The target is a carboxymuconolactone decarboxylase family protein from Chengkuizengella.

Target sequence: MSFDKGISNIKEIAGADGIHAVEAIQDLHPDIHKYIVQFGFGEIYSRSELDRKQQEMITISCLITLGDTANQLRFHFKAALNIGITPQELFGIVIHCIPYAGFPRVLNALQIAKEIIDEAN

Starting nanobody, numbered sequentially along the chain: QVQLQESGGGLVQPGGSLRLSCAASGSTSNIKFIGWYRQVPGKERELVATISTSGRTIFADSARGRFTISRGNAKNTVYLQMNNLKPEDTAVYYCWSFEGPDWYRGTWGQGTQVTVSS

The two are predicted to dock like this:
């Protein structure tokens, strides 16, 4: 079922940190938790057109462009590293967004990426 | 800011039991989960068990059934009861807190050594 698949996908993509982040949302609102797990990770991330790295590159680019997404960027930068995107590739993804998201949003994202990479060391 | 202090590690024979304690202090209202990771030298830290403020638990498969996690009522203290210990449970055990809602960051304790050998 999509919910169980969502939990499995979160564990694969984002590891223990990801499961804890998502489970914490249940205390905020159980319906939002269900929608994120079942639809977001269970249905959308279960599509076969893109592999895990490609999926995370797209998600990160969208979050940078939206802005005001620091917590979601922290989650997905950690997820990206967990699935094998290198720090160099991660900086490359963020920098690639400049022509379309602009320097301010990219600078905010670069700060977060540096924090996440430094924590992993 | 959260600070974590572990205690209760030591040397135990196979089949034995240990109880680890973790005392949290500081900005503890932000803690969403608190519990334990462990690290064998040369390997990455791995989840053992965590417990949320509402009592929900997350266990690694290797810990399920042998370990229990609980919170102290009178203190910001979390306990890991480890039973039927095996040599492969030998590791440094770290208290870890997962803090939200805006940051989703973890804080680590200093670690306590658990050694299971005959």

Every structure and every effect on binding described here comes from computation, not experiment.

## Variant 1

R56S replaces a CDR2 arginine that forms a salt bridge with target Glu23 and a hydrogen bond with Gln26. In CDR3, P101N replaces a proline grazing target Asn71, and Y104F a tyrosine contacting Ala21, Asn71 and Lys78. Together they likely make the nanobody a looser binder than the start. No reliable bound structure emerges. Losing the arginine's polar contacts may contribute, but the substitutions cannot be separated.

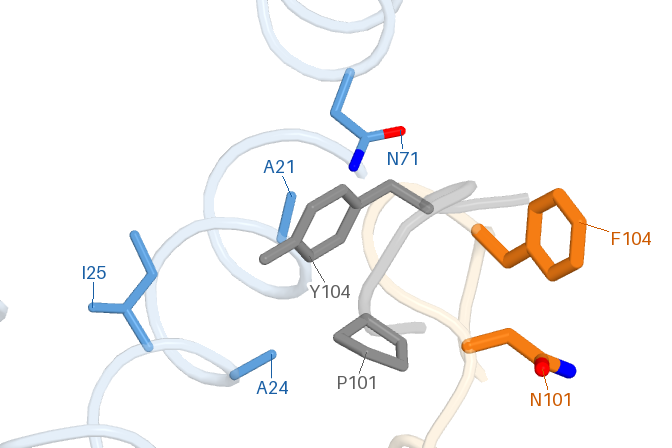
Y104F and P101N near target Ala21, Ala24, Ile25 and Asn71, with old side chains gray, new ones orange and target residues blue. These views use one predicted model apiece and draw its polar contacts as dashes; the text counts only contacts that most of the models share.

## Variant 2

G106S adds a side chain at a CDR3 position with no consistent target contact. Predicted binding is enhanced. Ser106 hydrogen-bonds to target Asp17, probably because a small hydroxyl is a good donor for this carboxylate. Nearby contacts shift too: binder Trp96 reaches target Ala16, while Tyr104 loses its backbone bond to target Lys78. G106S is carried forward.

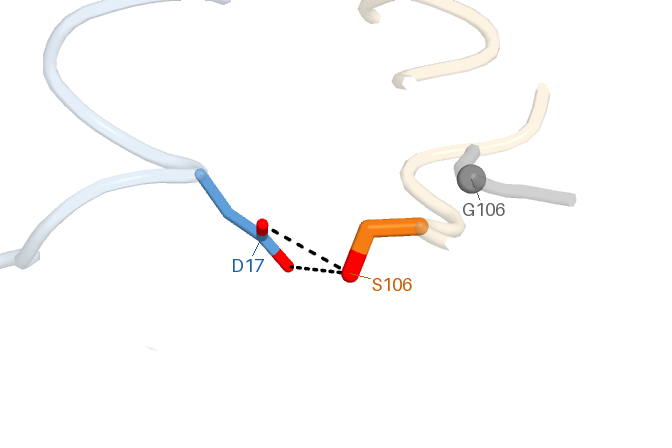
G106S beside target Asp17.

## Variant 3

Y104R replaces a tyrosine that now lies against target Asp17, Ala21, Arg74, Phe75 and Lys78 and hydrogen-bonds to the Gly18 backbone. Introduced into the best design so far, it is predicted to impair binding. The new arginine sits close to target Arg74, so charge repulsion probably compounds the loss of the ring.

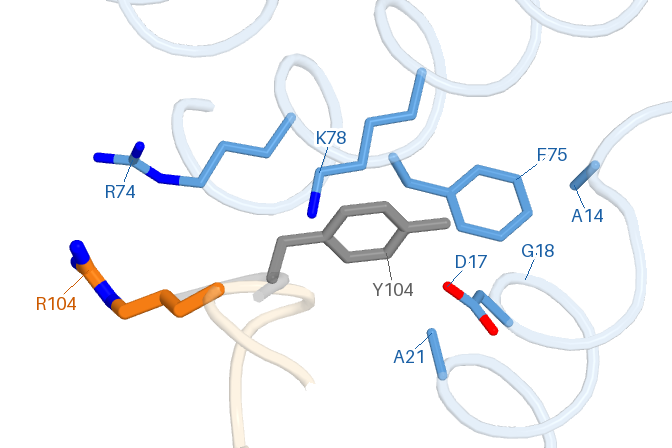
Y104R among target Ala14, Asp17, Gly18, Ala21, Arg74, Phe75 and Lys78.

## Variant 4

F98A removes a CDR3 ring resting on target Asp17, His20 and Ala21, and P101H replaces a proline lightly touching Ala24, Asn71 and Arg74. This variant loses much of its predicted affinity. Its placement on the target is uncertain. Alanine would leave a gap against the target helix, though the histidine may also contribute.

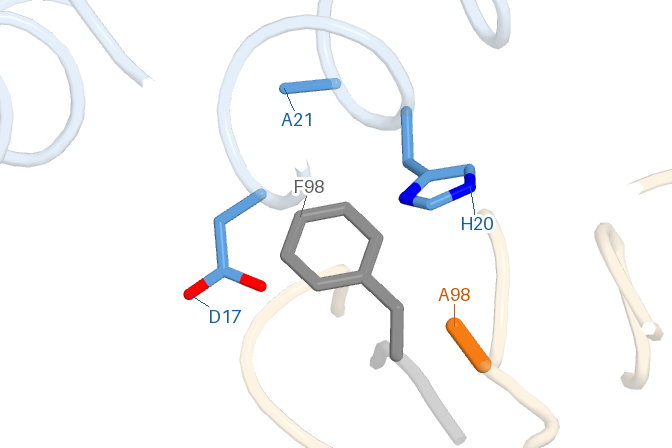
F98A near target Asp17, His20 and Ala21.

## Variant 5

K32L and F33V alter CDR1, where Lys32 has no stable contact and Phe33 covers target His20, Glu23 and Ala24. R105P replaces a CDR3 arginine just within reach of target Glu119. As a result, computed affinity decreases sharply, and no dependable complex is modelled. Valine may be too small to stand in for the ring, and proline may distort CDR3.

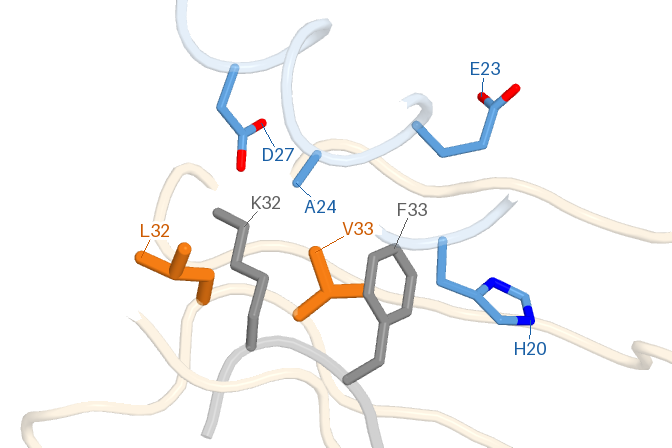
F33V and K32L near target His20, Glu23, Ala24 and Asp27.

## Variant 6

F33Y adds a hydroxyl to the ring over target His20, Glu23 and Ala24, while S54D replaces a CDR2 serine hydrogen-bonded to target Asp27. The pair likely makes a much looser binder than the best design so far. The binding geometry is unresolved. Aspartate facing Asp27 should be repelled, but the tyrosine's share is unknown.

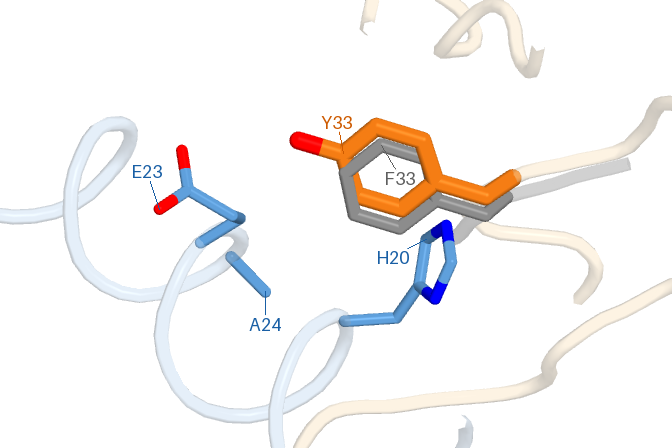
F33Y near target His20, Glu23 and Ala24.

## Variant 7

F33Y, F98I and Y104F change the rings flanking target His20 and the tyrosine bonded to the target's Gly18 backbone. Predicted binding is greatly diminished, with no trustworthy structure to inspect. Isoleucine lacks a flat aromatic face, and phenylalanine cannot make that hydrogen bond, so seemingly conservative changes may add up.

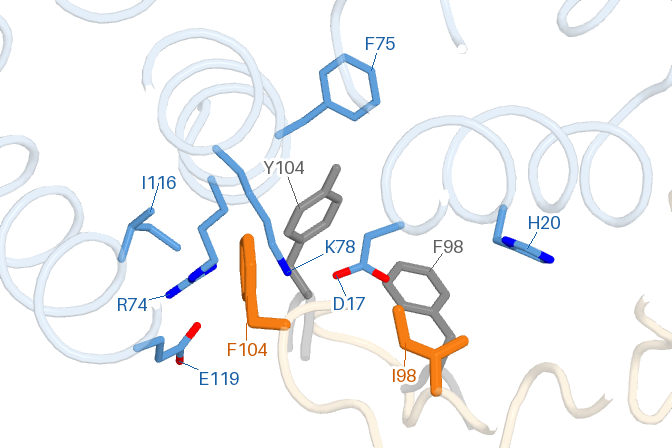
Y104F and F98I with target Asp17, His20, Arg74, Phe75, Lys78, Ile116 and Glu119.

## Variant 8

F33T and F98Y alter the same rings around target His20, and I58Y enlarges a CDR2 residue touching target Glu23. Introduced together, they severely impair predicted binding. The model finds no convincing arrangement. Threonine gives up nonpolar surface and the tyrosines need extra room, either of which could spoil the fit.

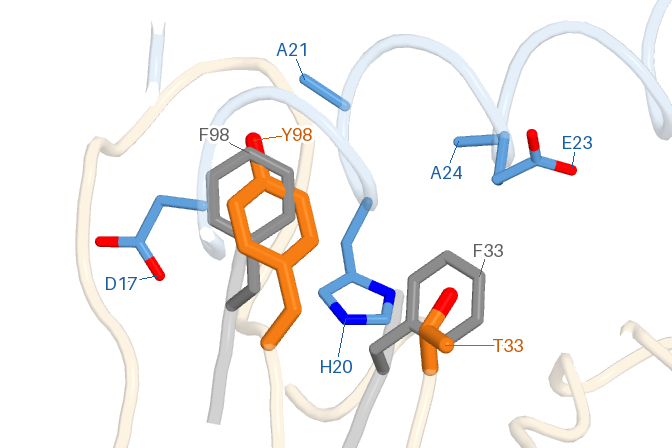
F98Y and F33T near target Asp17, His20, Ala21, Glu23 and Ala24.

## Variant 9

S54Y replaces the serine bonded to target Asp27, P101H the proline skimming Ala24, Asn71 and Arg74, and Y104N the tyrosine spanning Asp17 to Lys78. The variant loses predicted affinity. Tyr54 leans on target Asp27, His101 only brushes Leu28, and Asn104 hardly reaches Arg74 and Lys78. Losing the broad contact at 104 is a plausible cause, though it is not isolated.

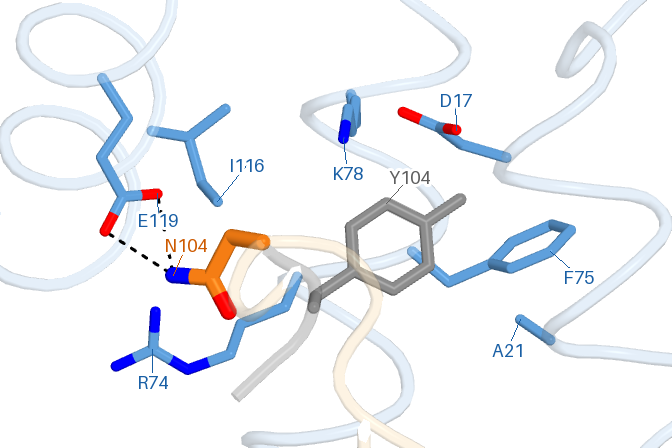
Y104N with target Asp17, Ala21, Arg74, Phe75, Lys78, Ile116 and Glu119.

## Variant 10

F33Y is paired with W96F, which shrinks a CDR3 tryptophan lying against target Ala16 and His20. Computed affinity decreases steeply, and the complex cannot be modelled with confidence. Both residues border target His20, suggesting that its surroundings are sensitive to ring shape.

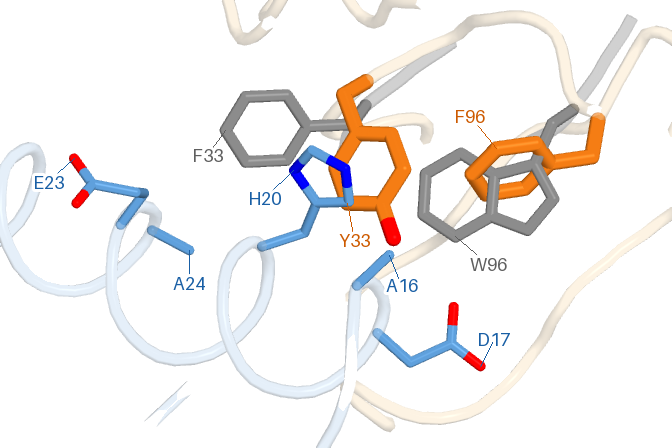
F33Y and W96F near target Ala16, Asp17, His20, Glu23 and Ala24.

## Variant 11

T50K replaces a CDR2 threonine that touches and hydrogen-bonds to target His20. D102P replaces a CDR3 aspartate bonded to target Asn71. These likely make a tighter binder than the best design so far.

Lys50 keeps the His20 contacts and adds a salt bridge to target Glu23, while binder Arg56 moves its own salt bridge from Glu23 to Asp27. Binder Tyr37, in the framework, gains a hydrogen bond to His20, and Ser52 gains one to Asp27. Pro102 rests against target Arg74. Better charge pairing along the acidic helix may explain the gain, although proline could also steady CDR3. Both substitutions are carried forward.

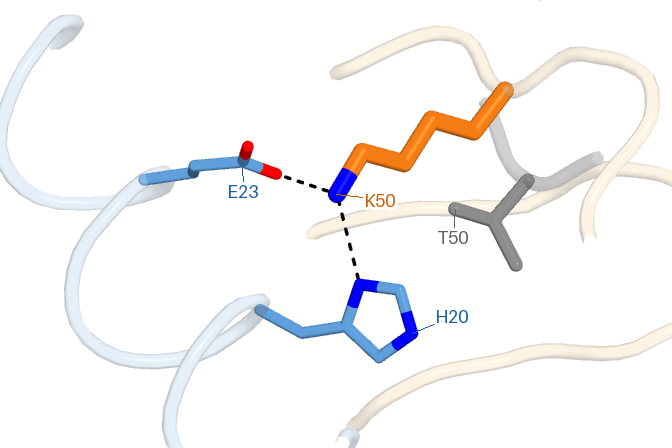
T50K beside target His20 and Glu23.

## Variant 12

T53K replaces a CDR2 threonine at the edge of target Asp27, F98V the ring on Asp17, His20 and Ala21, and P101R a proline against Asn71. Predicted binding is strongly diminished, and no credible bound structure results. Valine may underfill the ring's space, and Arg101 could be repelled by target Arg74.

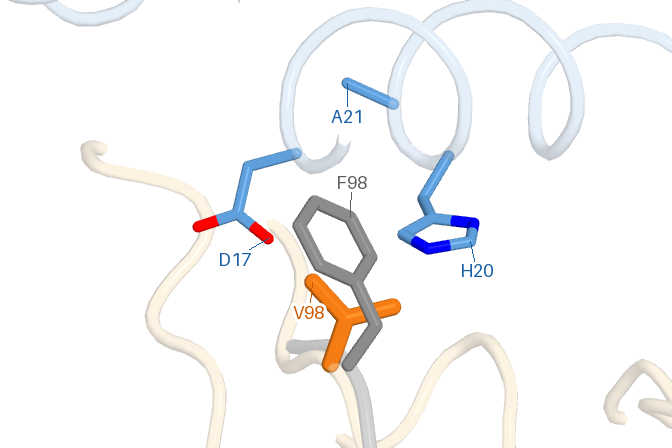
F98V, overlaid on the earlier design's pose, with target Asp17, His20 and Ala21.

## Variant 13

S52P and S54N replace serines that both hydrogen-bond to target Asp27. Introduced together, they greatly impair predicted binding. Pro52 makes no lasting contact, Asn54 scarcely meets Asp27, and binder Arg56 loses its hold on target Gln26 and the Glu23 backbone. Proline may reshape CDR2, spreading the damage beyond the substituted positions.

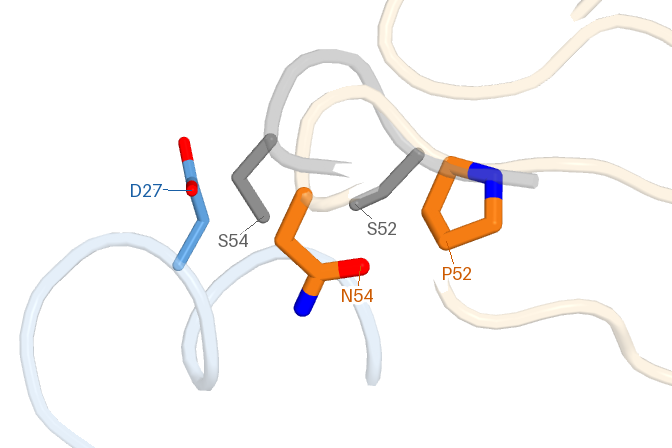
S54N and S52P beside target Asp27.

## Variant 14

S106L replaces the serine hydrogen-bonded to target Asp17. The variant suffers a large loss of predicted affinity. Leucine still touches Asp17, but probably crowds the carboxylate while offering it no donor. Together with G106S, this points to a need for a small polar side chain.

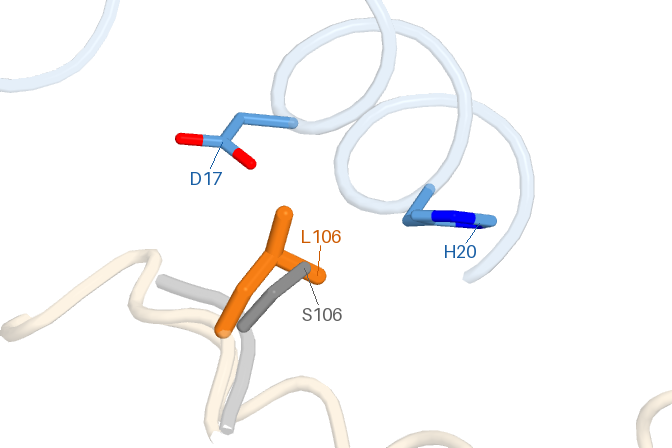
S106L near target Asp17 and His20.

## Variant 15

S54H replaces a serine bonded to target Asp27, P101F the proline against Asn71, and W103G a CDR3 tryptophan whose backbone bonds to target Lys78. As a result, computed affinity increases substantially.

Phe101 nestles against target Ala21, Asn71, Arg74 and Phe75. His54 lies against Asp27, and Gly103 just grazes Glu119. Binder Tyr104 leaves target Asn71 and regains its Asp17 contact and Gly18 backbone bond. The new ring probably fills a partly nonpolar space between target helices, and glycine may let the loop adjust, but no substitution can be credited alone. All three are carried forward.

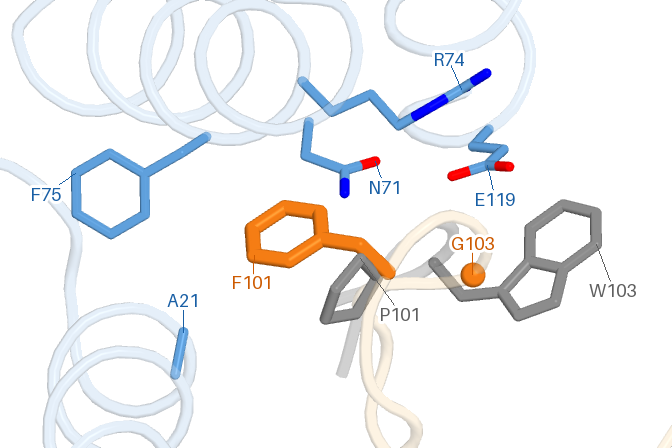
P101F and W103G with target Ala21, Asn71, Arg74, Phe75 and Glu119.

## Variant 16

F33Y, now alone, modifies the ring over target His20, Glu23 and Ala24. It likely makes a looser binder than the best design so far. Tyr33 keeps those contacts and adds hydrogen bonds to the Glu23 and Ala24 backbone, so the contacts do not explain the loss. Burying the hydroxyl may cost more than its bonds repay.

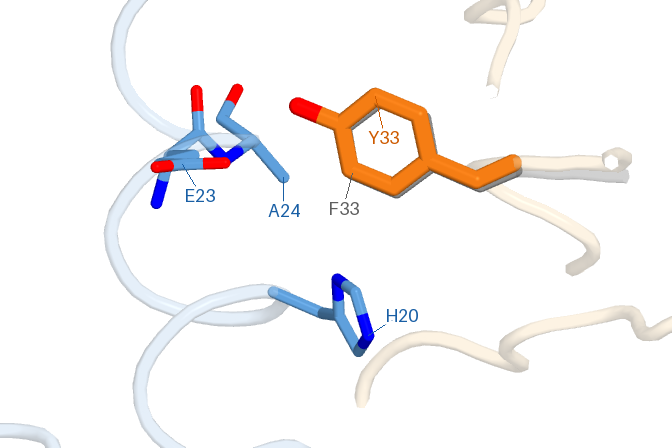
F33Y beside target His20, Glu23 and Ala24.

## Variant 17

P102Y replaces the proline resting on target Arg74. Predicted binding is diminished. Tyr102 only skims target Asn71 and Arg74. Binder Phe101 trades Arg74 for target Ile25, and Phe33 loses target His20, although other contacts form. Proline may hold CDR3 in a shape that seats its neighbors better.

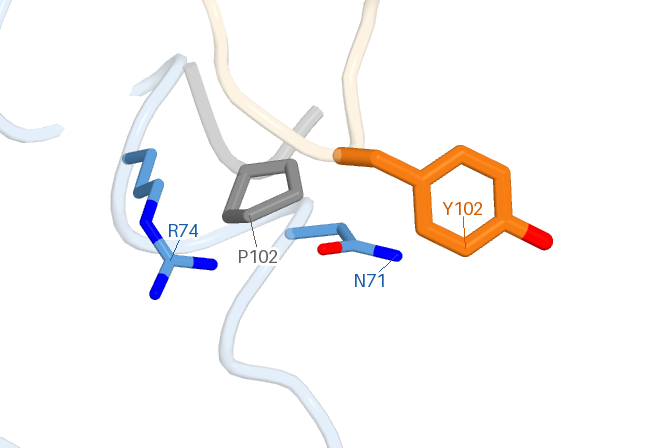
P102Y near target Asn71 and Arg74.

## What this target wants

Variant 15 is the best design overall, carrying T50K, S54H, P101F, D102P, W103G and G106S. It has a confidently modelled interface and is predicted to bind far better than the start.

Final sequence: QVQLQESGGGLVQPGGSLRLSCAASGSTSNIKFIGWYRQVPGKERELVAKISTHGRTIFADSARGRFTISRGNAKNTVYLQMNNLKPEDTAVYYCWSFEGFPGYRSTWGQGTQVTVSS

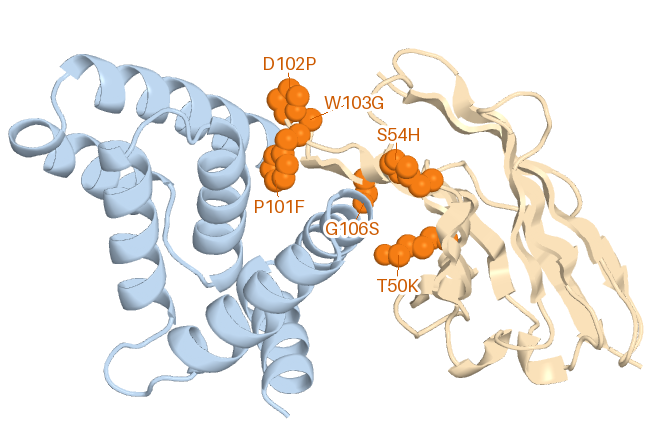
The final complex, with the target pale blue, the binder pale orange and side chains that differ from the start as orange spheres.

The predictions favor aromatic cover around target His20 and Ala21, from binder Phe33, Trp96 and Phe98. They also favor Phe101 and Tyr104 spanning from Ala21 to target Arg74 and Phe75, with proline at 102 between them. The target's acidic residues suit donors and positive charge: binder Ser106 for Asp17, Lys50 for Glu23, Ser52 and Arg56 for Asp27, and Arg105 for Glu119.

Single substitutions argue against tyrosine at 33 or 102, arginine at 104 and leucine at 106. Evidence from combined substitutions is less certain, but the predictions also disfavor shrinking the rings around target His20, or placing proline at binder position 52 or an acid at 54.